The surface covered by the binder, on a polyketide cyclase from Gammaproteobacteria, was a largely hydrophobic helical patch bordered by a second helix and by loops bearing lysines. The binder was a minibinder of 74 residues that met this surface with its second and third helices.

Target sequence: MTNSKIEFESFIKAHWSQEDKANAEAALTFVQQIMNDHNFDAIRDRFKGKNYKQHNRNMADGIEGVIKTMSDLVKNAPEFSYDVKYVFVDGAHVIVHSHATLKAAHRDDDSKGMNIIDTWKVEDGELVEHWDAVQGISMDMRLYNLFAGGKVRNTNGVF

Starting binder sequence: SLFDQLSPKDQQLVREVRDEARRKGLTQEQIRKIVDELTEEIAQGPSDDEKREMVDDTKDFIALVARANARANQ

The predicted pose of the binder on its target:
Amino acid sequence: MTNSKIEFESFIKAHWSQEDKANAEAALTFVQQIMNDHNFDAIRDRFKGKNYKQHNRNMADGIEGVIKTMSDLVKNAPEFSYDVKYVFVDGAHVIVHSHATLKAAHRDDDSKGMNIIDTWKVEDGELVEHWDAVQGISMDMRLYNLFAGGKVRNTNGVF
Amino acid sequence: SLFDQLSPKDQQLVREVRDEARRKGLTQEQIRKIVDELTEEIAQGPSDDEKREMVDDTKDFIALVARANARANQ
């Protein structure tokens, strides 16, 4: 089973500055490594000694919070993957809009998985802050969100 | 209750999920949340094929919860 692979070059917009391209690439590299490759060691090394402010209240703050959440999910759903549809850059902010699915059989099926918008703030090549909005499409994803929504794991607020 | 208003066929689908959750050792609170949500979705009148898909998806979620519960007890 092959998880999704992001083709960065296909998302580059003619109007992006060099800084816009670098910010977009930093965000998409992170998405590939954690959401698709599940390479948590690489992510831990990349963020060692660095801040990562989390606004999804269902994850603990910092990079270890997102690693914990994703590693737990992937243990039970090793084919979890993002299929990135759109990327937008506005200054230091990168927005990534994706279809996430738990199973390879669900790729390209709009009735399955999650519809996710992620926003990262990038400072000096580093992802320092994250927000998201998540729509569970399939029943299992709506239930997952219901169960996750019962615990508040950071107090940074959702904006 | 919304469950009591479901057809006998639809009640049977919800019972299938409840029984699976019990077999997998989910807590009563976990079972109640799952059963209530599925009942609401089935009550919206999806097709029979959609109902079967919802039940199968819910069983996948039950398996995920059961594994998480087992890890929490280690």

All structures and changes in binding described here were computed, and none was measured.

In the starting complex, binder helix 2 placed Q30, K33 and I34 against target F147, and E37, L38 and E41 against target M139. From helix 3, F61 lay against target D140, L143, Y144 and F147. Binder E53 and D57 formed salt bridges with target K112, while L64, R67 and R71 met target N76. Each variant was compared with the baseline, the best design up to that point, which was initially the starting sequence.

## Variant 1: D57R

D57R was predicted to be very harmful. Binder D57 had paired with target K112 and touched M139, although it also sat near the like charge of target D140. With arginine, no reliable bound arrangement emerged. Any attraction to D140 was probably outweighed by putting a longer, positive side chain beside K112. The mutation was discarded.

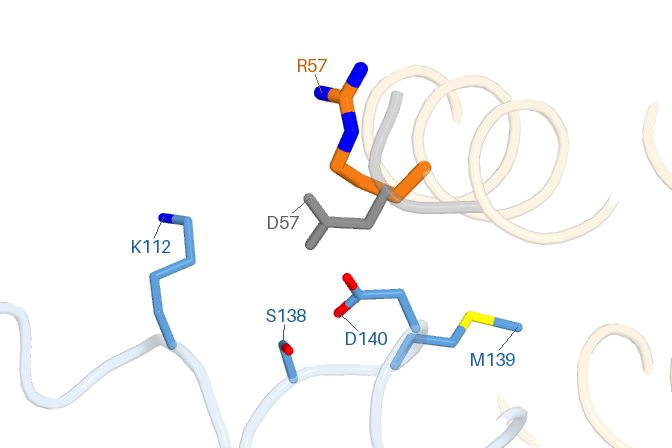
D57R beside target K112, S138, M139 and D140, with the old side chain in gray, the new one in orange and target residues in blue. In every panel, a dashed line is a polar contact in that particular model; the discussion ignores those that don't recur across predictions.

## Variant 2: M54W

Predicted affinity decreased with M54W, and the baseline stood. Both methionine and tryptophan at this helix 3 position only grazed target M139 and R142, so the large ring added no substantial packing. Elsewhere, binder R71 gained contact with target K75, while R67 lost its hydrogen bond to the backbone of target N76, suggesting a shift in how the helix sat.

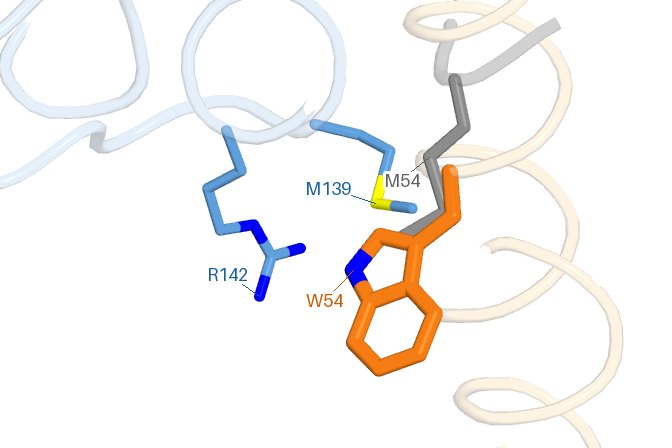
M54W with target M139 and R142.

## Variant 3: E37Y+D60V

E37Y+D60V was expected to enhance affinity greatly and became the baseline. On helix 2, E37 had touched target M139 and L143; tyrosine kept both and also reached R142 and L146. On helix 3, position 60 exchanged a salt bridge with target K103 for packing against target D140. An aromatic ring plausibly suited the nonpolar patch better than a carboxylate, and valine removed a negative charge near D140, but this variant could not apportion the gain.

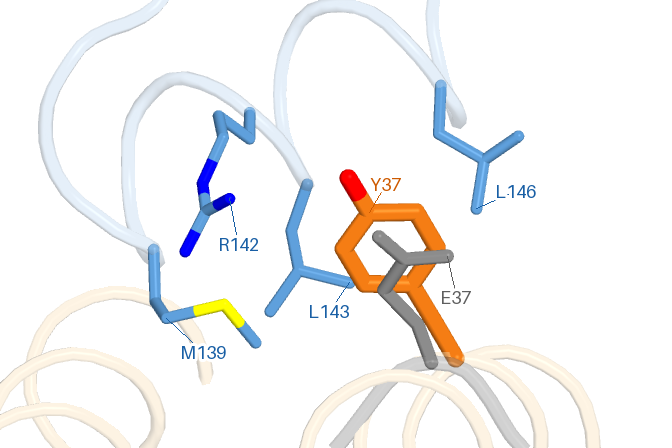
E37Y against target M139, R142, L143 and L146.

## Variant 4: Y37Q

Y37Q was inferior by the score. Glutamine retained target M139 and L143 but lost R142 and L146, returning to the footprint of the original glutamate. A new contact between binder D57 and target D140 did not compensate. Because glutamine is neutral, the result suggested that the broad ring of tyrosine contributed something beyond the removal of charge. Y37 was kept.

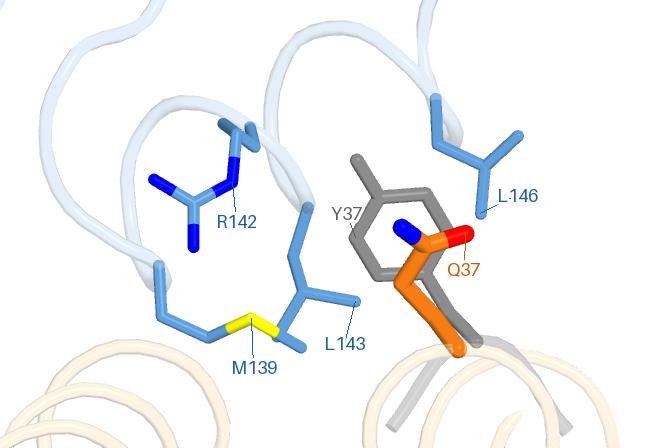
Y37Q alongside target M139, R142, L143 and L146.

## Variant 5: D57L+L64S

Together, D57L+L64S were predicted to destabilize the complex severely, and neither was retained. The binder could no longer be placed with confidence. Leucine could not replace the salt bridge from D57 to target K112, and serine offered less surface than L64 had presented to target N76. Either loss, or both, may have been responsible.

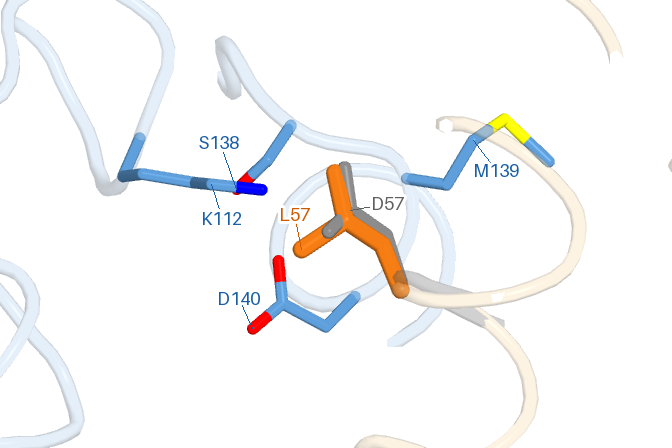
D57L near target K112, S138, M139 and D140, with the variant superimposed on the earlier design's pose.

## Variant 6: K33V+R71S

With K33V+R71S, predicted affinity fell sharply and the baseline was unchanged. Valine still touched target F147, as K33 had, and binder V65 also came against that ring. R71, however, had rested on target K75 and hydrogen bonded to its backbone and to N76, whereas serine scarcely reached K75. The loss of these polar anchors offered the more evident explanation, although a cost from K33V could not be excluded.

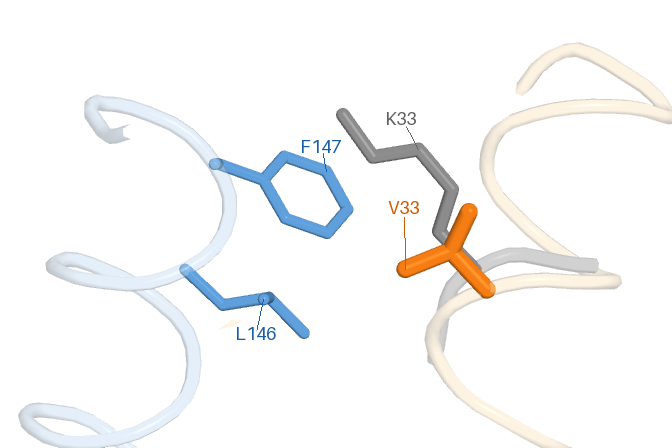
K33V next to target L146 and F147.

## Variant 7: K33L+D57R

K33L+D57R was far inferior by the score and was set aside. No dependable pose was obtained. Arginine again removed the salt bridge to target K112, and since D57R alone had been very harmful in the earlier prediction, it may have sufficed here. The effect of exchanging lysine for leucine beside target F147 remained unresolved.

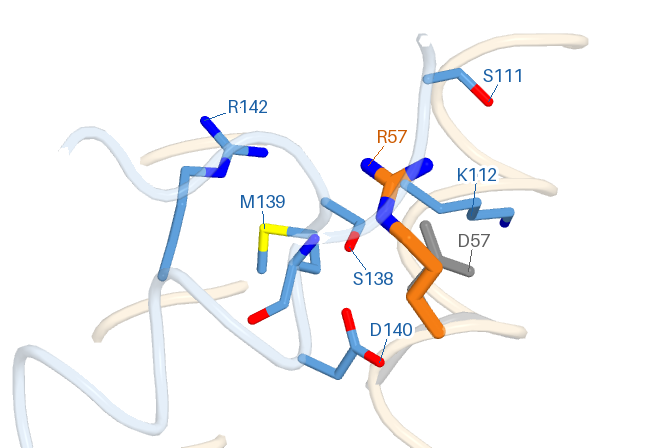
D57R among target S111, K112, S138, M139, D140 and R142, with the variant laid onto the earlier design's pose.

## Variant 8: L64Y

L64Y was predicted to stabilize the complex. Leucine at this helix 3 position had touched only target N76, whereas tyrosine reached L73, N76, A77 and Y144, spanning both helical parts of the site. Binder D57 and V60 also gained packing against target K112 and K103, respectively. The longer, flat side chain appeared to fill space that leucine had left open, and L64Y joined E37Y+D60V in the baseline.

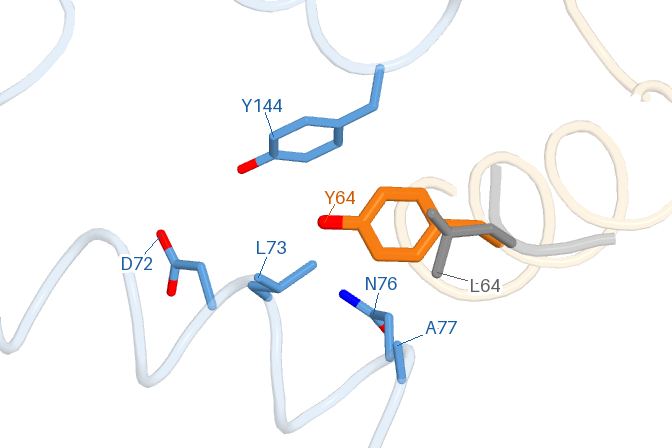
L64Y with target D72, L73, N76, A77 and Y144.

## Variant 9: D57I+Y64K

D57I+Y64K was expected to reduce affinity markedly and was not carried forward. Isoleucine lay against target M139 and D140 but gave up K112 and S138, and lysine made none of the contacts of Y64. Helix 2 was also affected: L38 and E41 lost their packing on target M139, and Y37 traded packing on target R142 for a hydrogen bond. Binder V65 gained contact with target F147. Such scattered changes suggested that the binder had shifted, though neither mutation could be singled out.

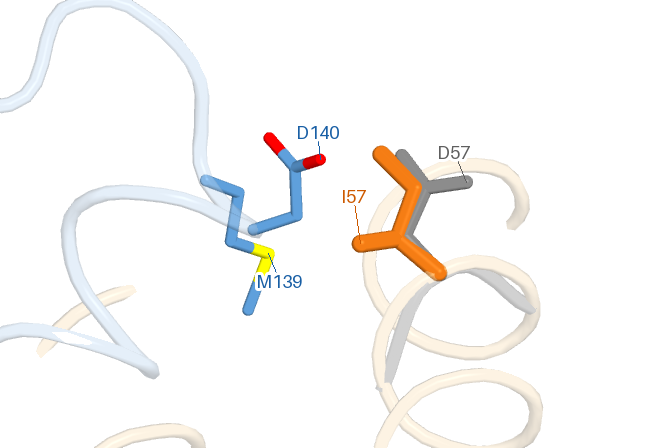
D57I beside target M139 and D140, with the old binder superimposed on the new pose.

## Variant 10: E41M

Predicted affinity increased with E41M, which was added to the baseline. Glutamate on helix 2 had touched target M139 and formed a salt bridge with R142; methionine kept only the M139 contact. The contacts alone therefore did not explain the gain. Possibly a flexible, nonpolar side chain matched M139 better, while the salt bridge had been worth little in competition with water.

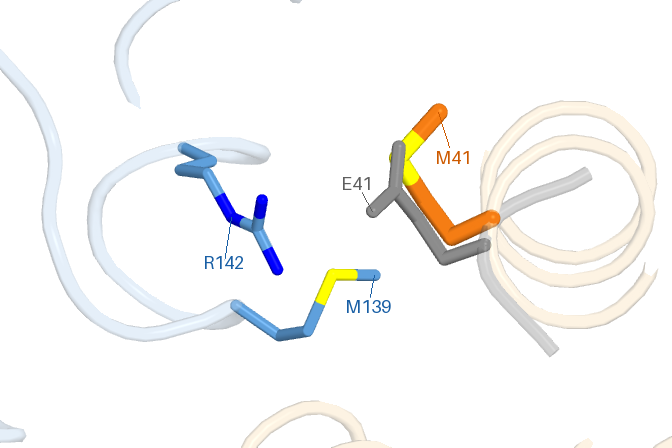
E41M next to target M139 and R142.

## Variant 11: Y64R+R71K

The pair Y64R+R71K was predicted to be strongly harmful and was dropped. R64 formed a salt bridge with target D140 but abandoned the tyrosine's packing on L73, N76, A77 and Y144. K71, despite conserving the charge, held no persistent contact with the target. Binder D57 also lost packing on target K112 and S138, and R67 its hydrogen bond to the N76 backbone. A new ion pair apparently could not offset these combined losses.

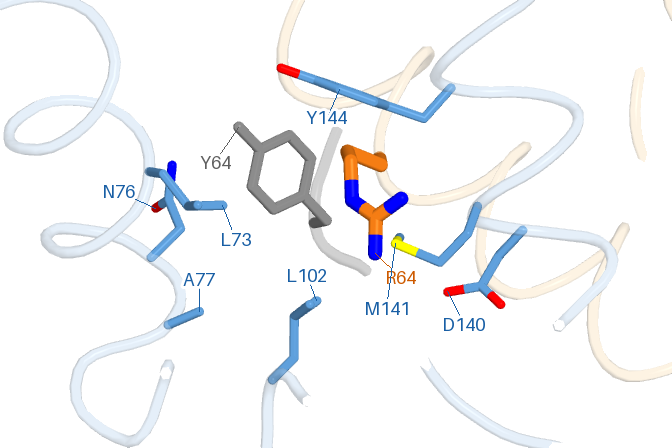
Y64R among target L73, N76, A77, L102, D140, M141 and Y144.

## Variant 12: K33F

K33F lowered predicted affinity greatly, so lysine was retained. K33 had lain against target F147, where a second aromatic ring might have seemed compatible, yet the variant gave no trustworthy pose. The slender, flexible lysine chain may have fitted where a rigid ring could not, but the contacts did not establish a cause.

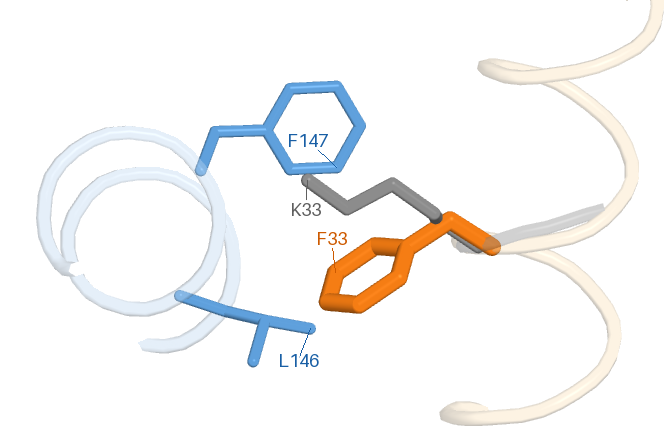
K33F near target L146 and F147, with the variant overlaid on the earlier design's pose.

## Variant 13: F61L

F61L was predicted to destabilize the complex strongly and was rejected. F61 had occupied the middle of the interface, against target D140, L143, Y144 and F147, and with leucine the binder's position became uncertain. Since leucine is also hydrophobic, the size and flat shape of the ring were probably what mattered.

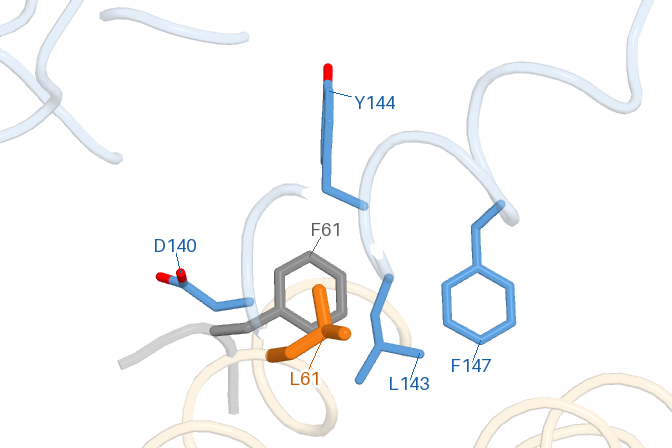
F61L against target D140, L143, Y144 and F147.

## Variant 14: K33L+Y37F

By the score, K33L+Y37F was far inferior to the baseline, which remained in place. No reliable complex was modelled. Phenylalanine preserved the ring that had covered target M139, R142, L143 and L146 but lacked the hydroxyl, while leucine put a branched, uncharged side chain beside target F147. Both mutations removed polar groups from helix 2, and their effects could not be separated.

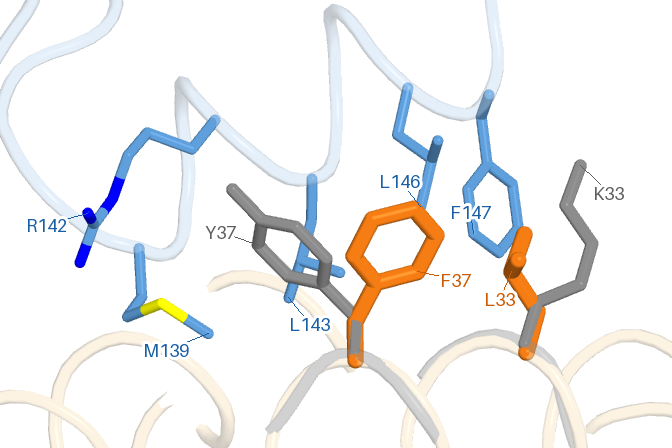
Y37F and K33L with target M139, R142, L143, L146 and F147, the variant being laid onto the earlier design's pose.

## Variant 15: L38A

L38A was expected to reduce affinity severely and was not adopted. L38 had touched only target M139, yet its truncation left the binder without a well-defined pose. Leucine may have helped Y37 and M41 enclose that methionine, or supported the packing of the binder's own helices.

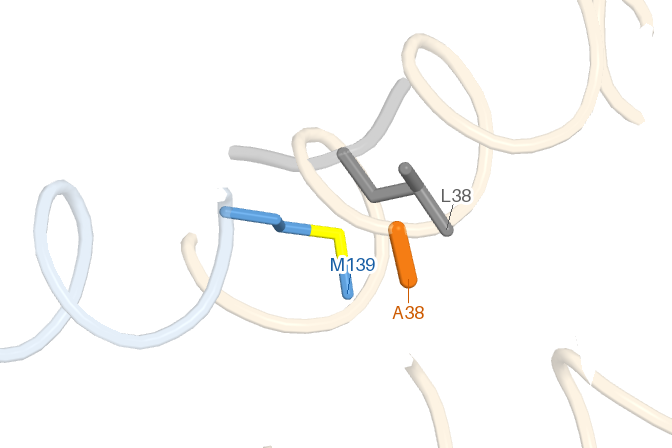
L38A beside target M139.

## Variant 16: T58I

A large decrease in predicted affinity followed T58I, and threonine was kept. T58, on helix 3, had rested against target L143; the isoleucine variant could not be positioned reliably. Although a nonpolar side chain would ordinarily suit a leucine neighbour, there may have been no room for the extra bulk, or the hydroxyl may have had a structural role.

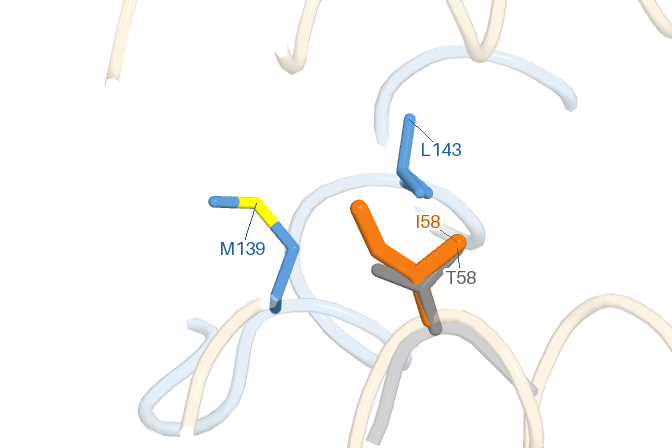
T58I with target M139 and L143.

## Variant 17: D57Y

D57Y was predicted to be highly harmful and left the baseline unaltered. Aspartate had fitted against target K112, S138 and M139, and tyrosine yielded no credible pose. Like arginine, leucine and isoleucine before it, tyrosine was bulkier and could not form the salt bridge to K112, consistent with a need for a short acidic side chain.

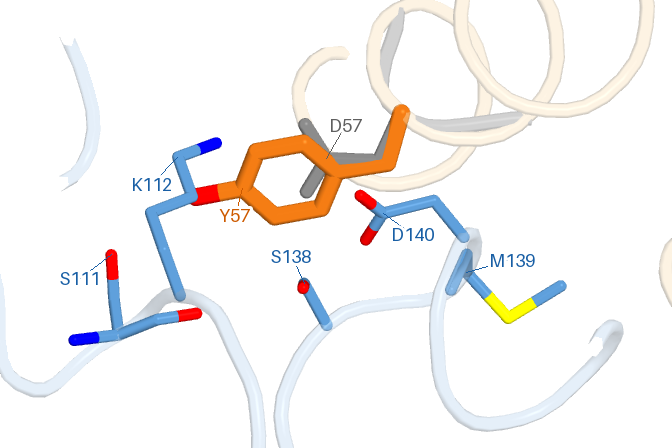
D57Y among target S111, K112, S138, M139 and D140, with the variant superimposed on the earlier design's pose.

## Variant 18: Y64A

Predicted affinity dropped steeply with Y64A, which was discarded. Alanine only brushed target N76 and lost L73, A77 and Y144. Binder D57 also lost packing on target K112 and S138, as did V60 on target D140. This single truncation supported the inference that the tyrosine both supplied its own contacts and helped seat the rest of helix 3.

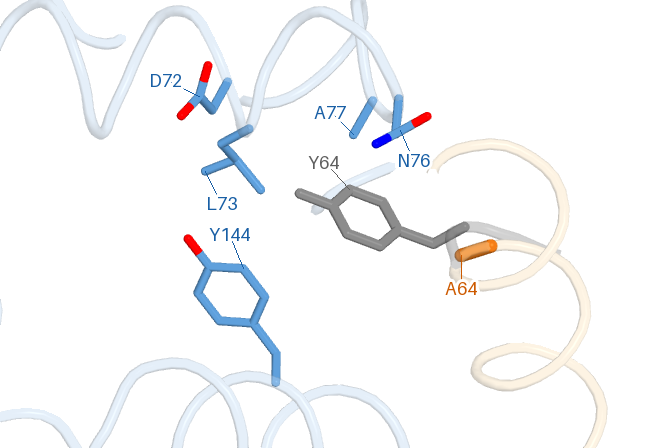
Y64A alongside target D72, L73, N76, A77 and Y144.

## The resulting design

The best design overall carried E37Y+E41M+D60V+L64Y and was far superior to the starting binder by the score, with a confidently predicted interface.

Final binder sequence: SLFDQLSPKDQQLVREVRDEARRKGLTQEQIRKIVDYLTEMIAQGPSDDEKREMVDDTKVFIAYVARANARANQ

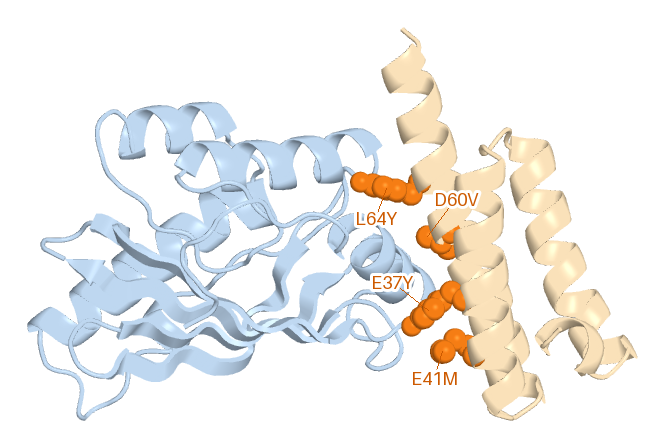
The whole final complex, with the target in pale blue, the binder in pale orange and the side chains that differ from the start as orange spheres.

The predictions favored a binder that covered the target's hydrophobic helix with broad aromatic side chains: Y37 across target M139, R142, L143 and L146, F61 against L143, Y144 and F147, and Y64 between Y144 and the region around N76. Around target M139 they favored nonpolar side chains, with leucine at binder position 38 and methionine at 41. V60 was compatible with this arrangement but was never tested alone.

At the margins, the favored design kept its polar anchors, above all the short, acidic D57 facing target K112, and probably R71 hydrogen bonded to target K75 and N76. The predictions argued against replacing D57, shrinking L38 or giving up the rings at 37, 61 and 64. They also argued against adding hydrophobic bulk indiscriminately, since K33, M54 and T58 were each preferred to the larger replacement tested alone. On this target, added size was favored chiefly where it reached new surface while preserving the contacts around it.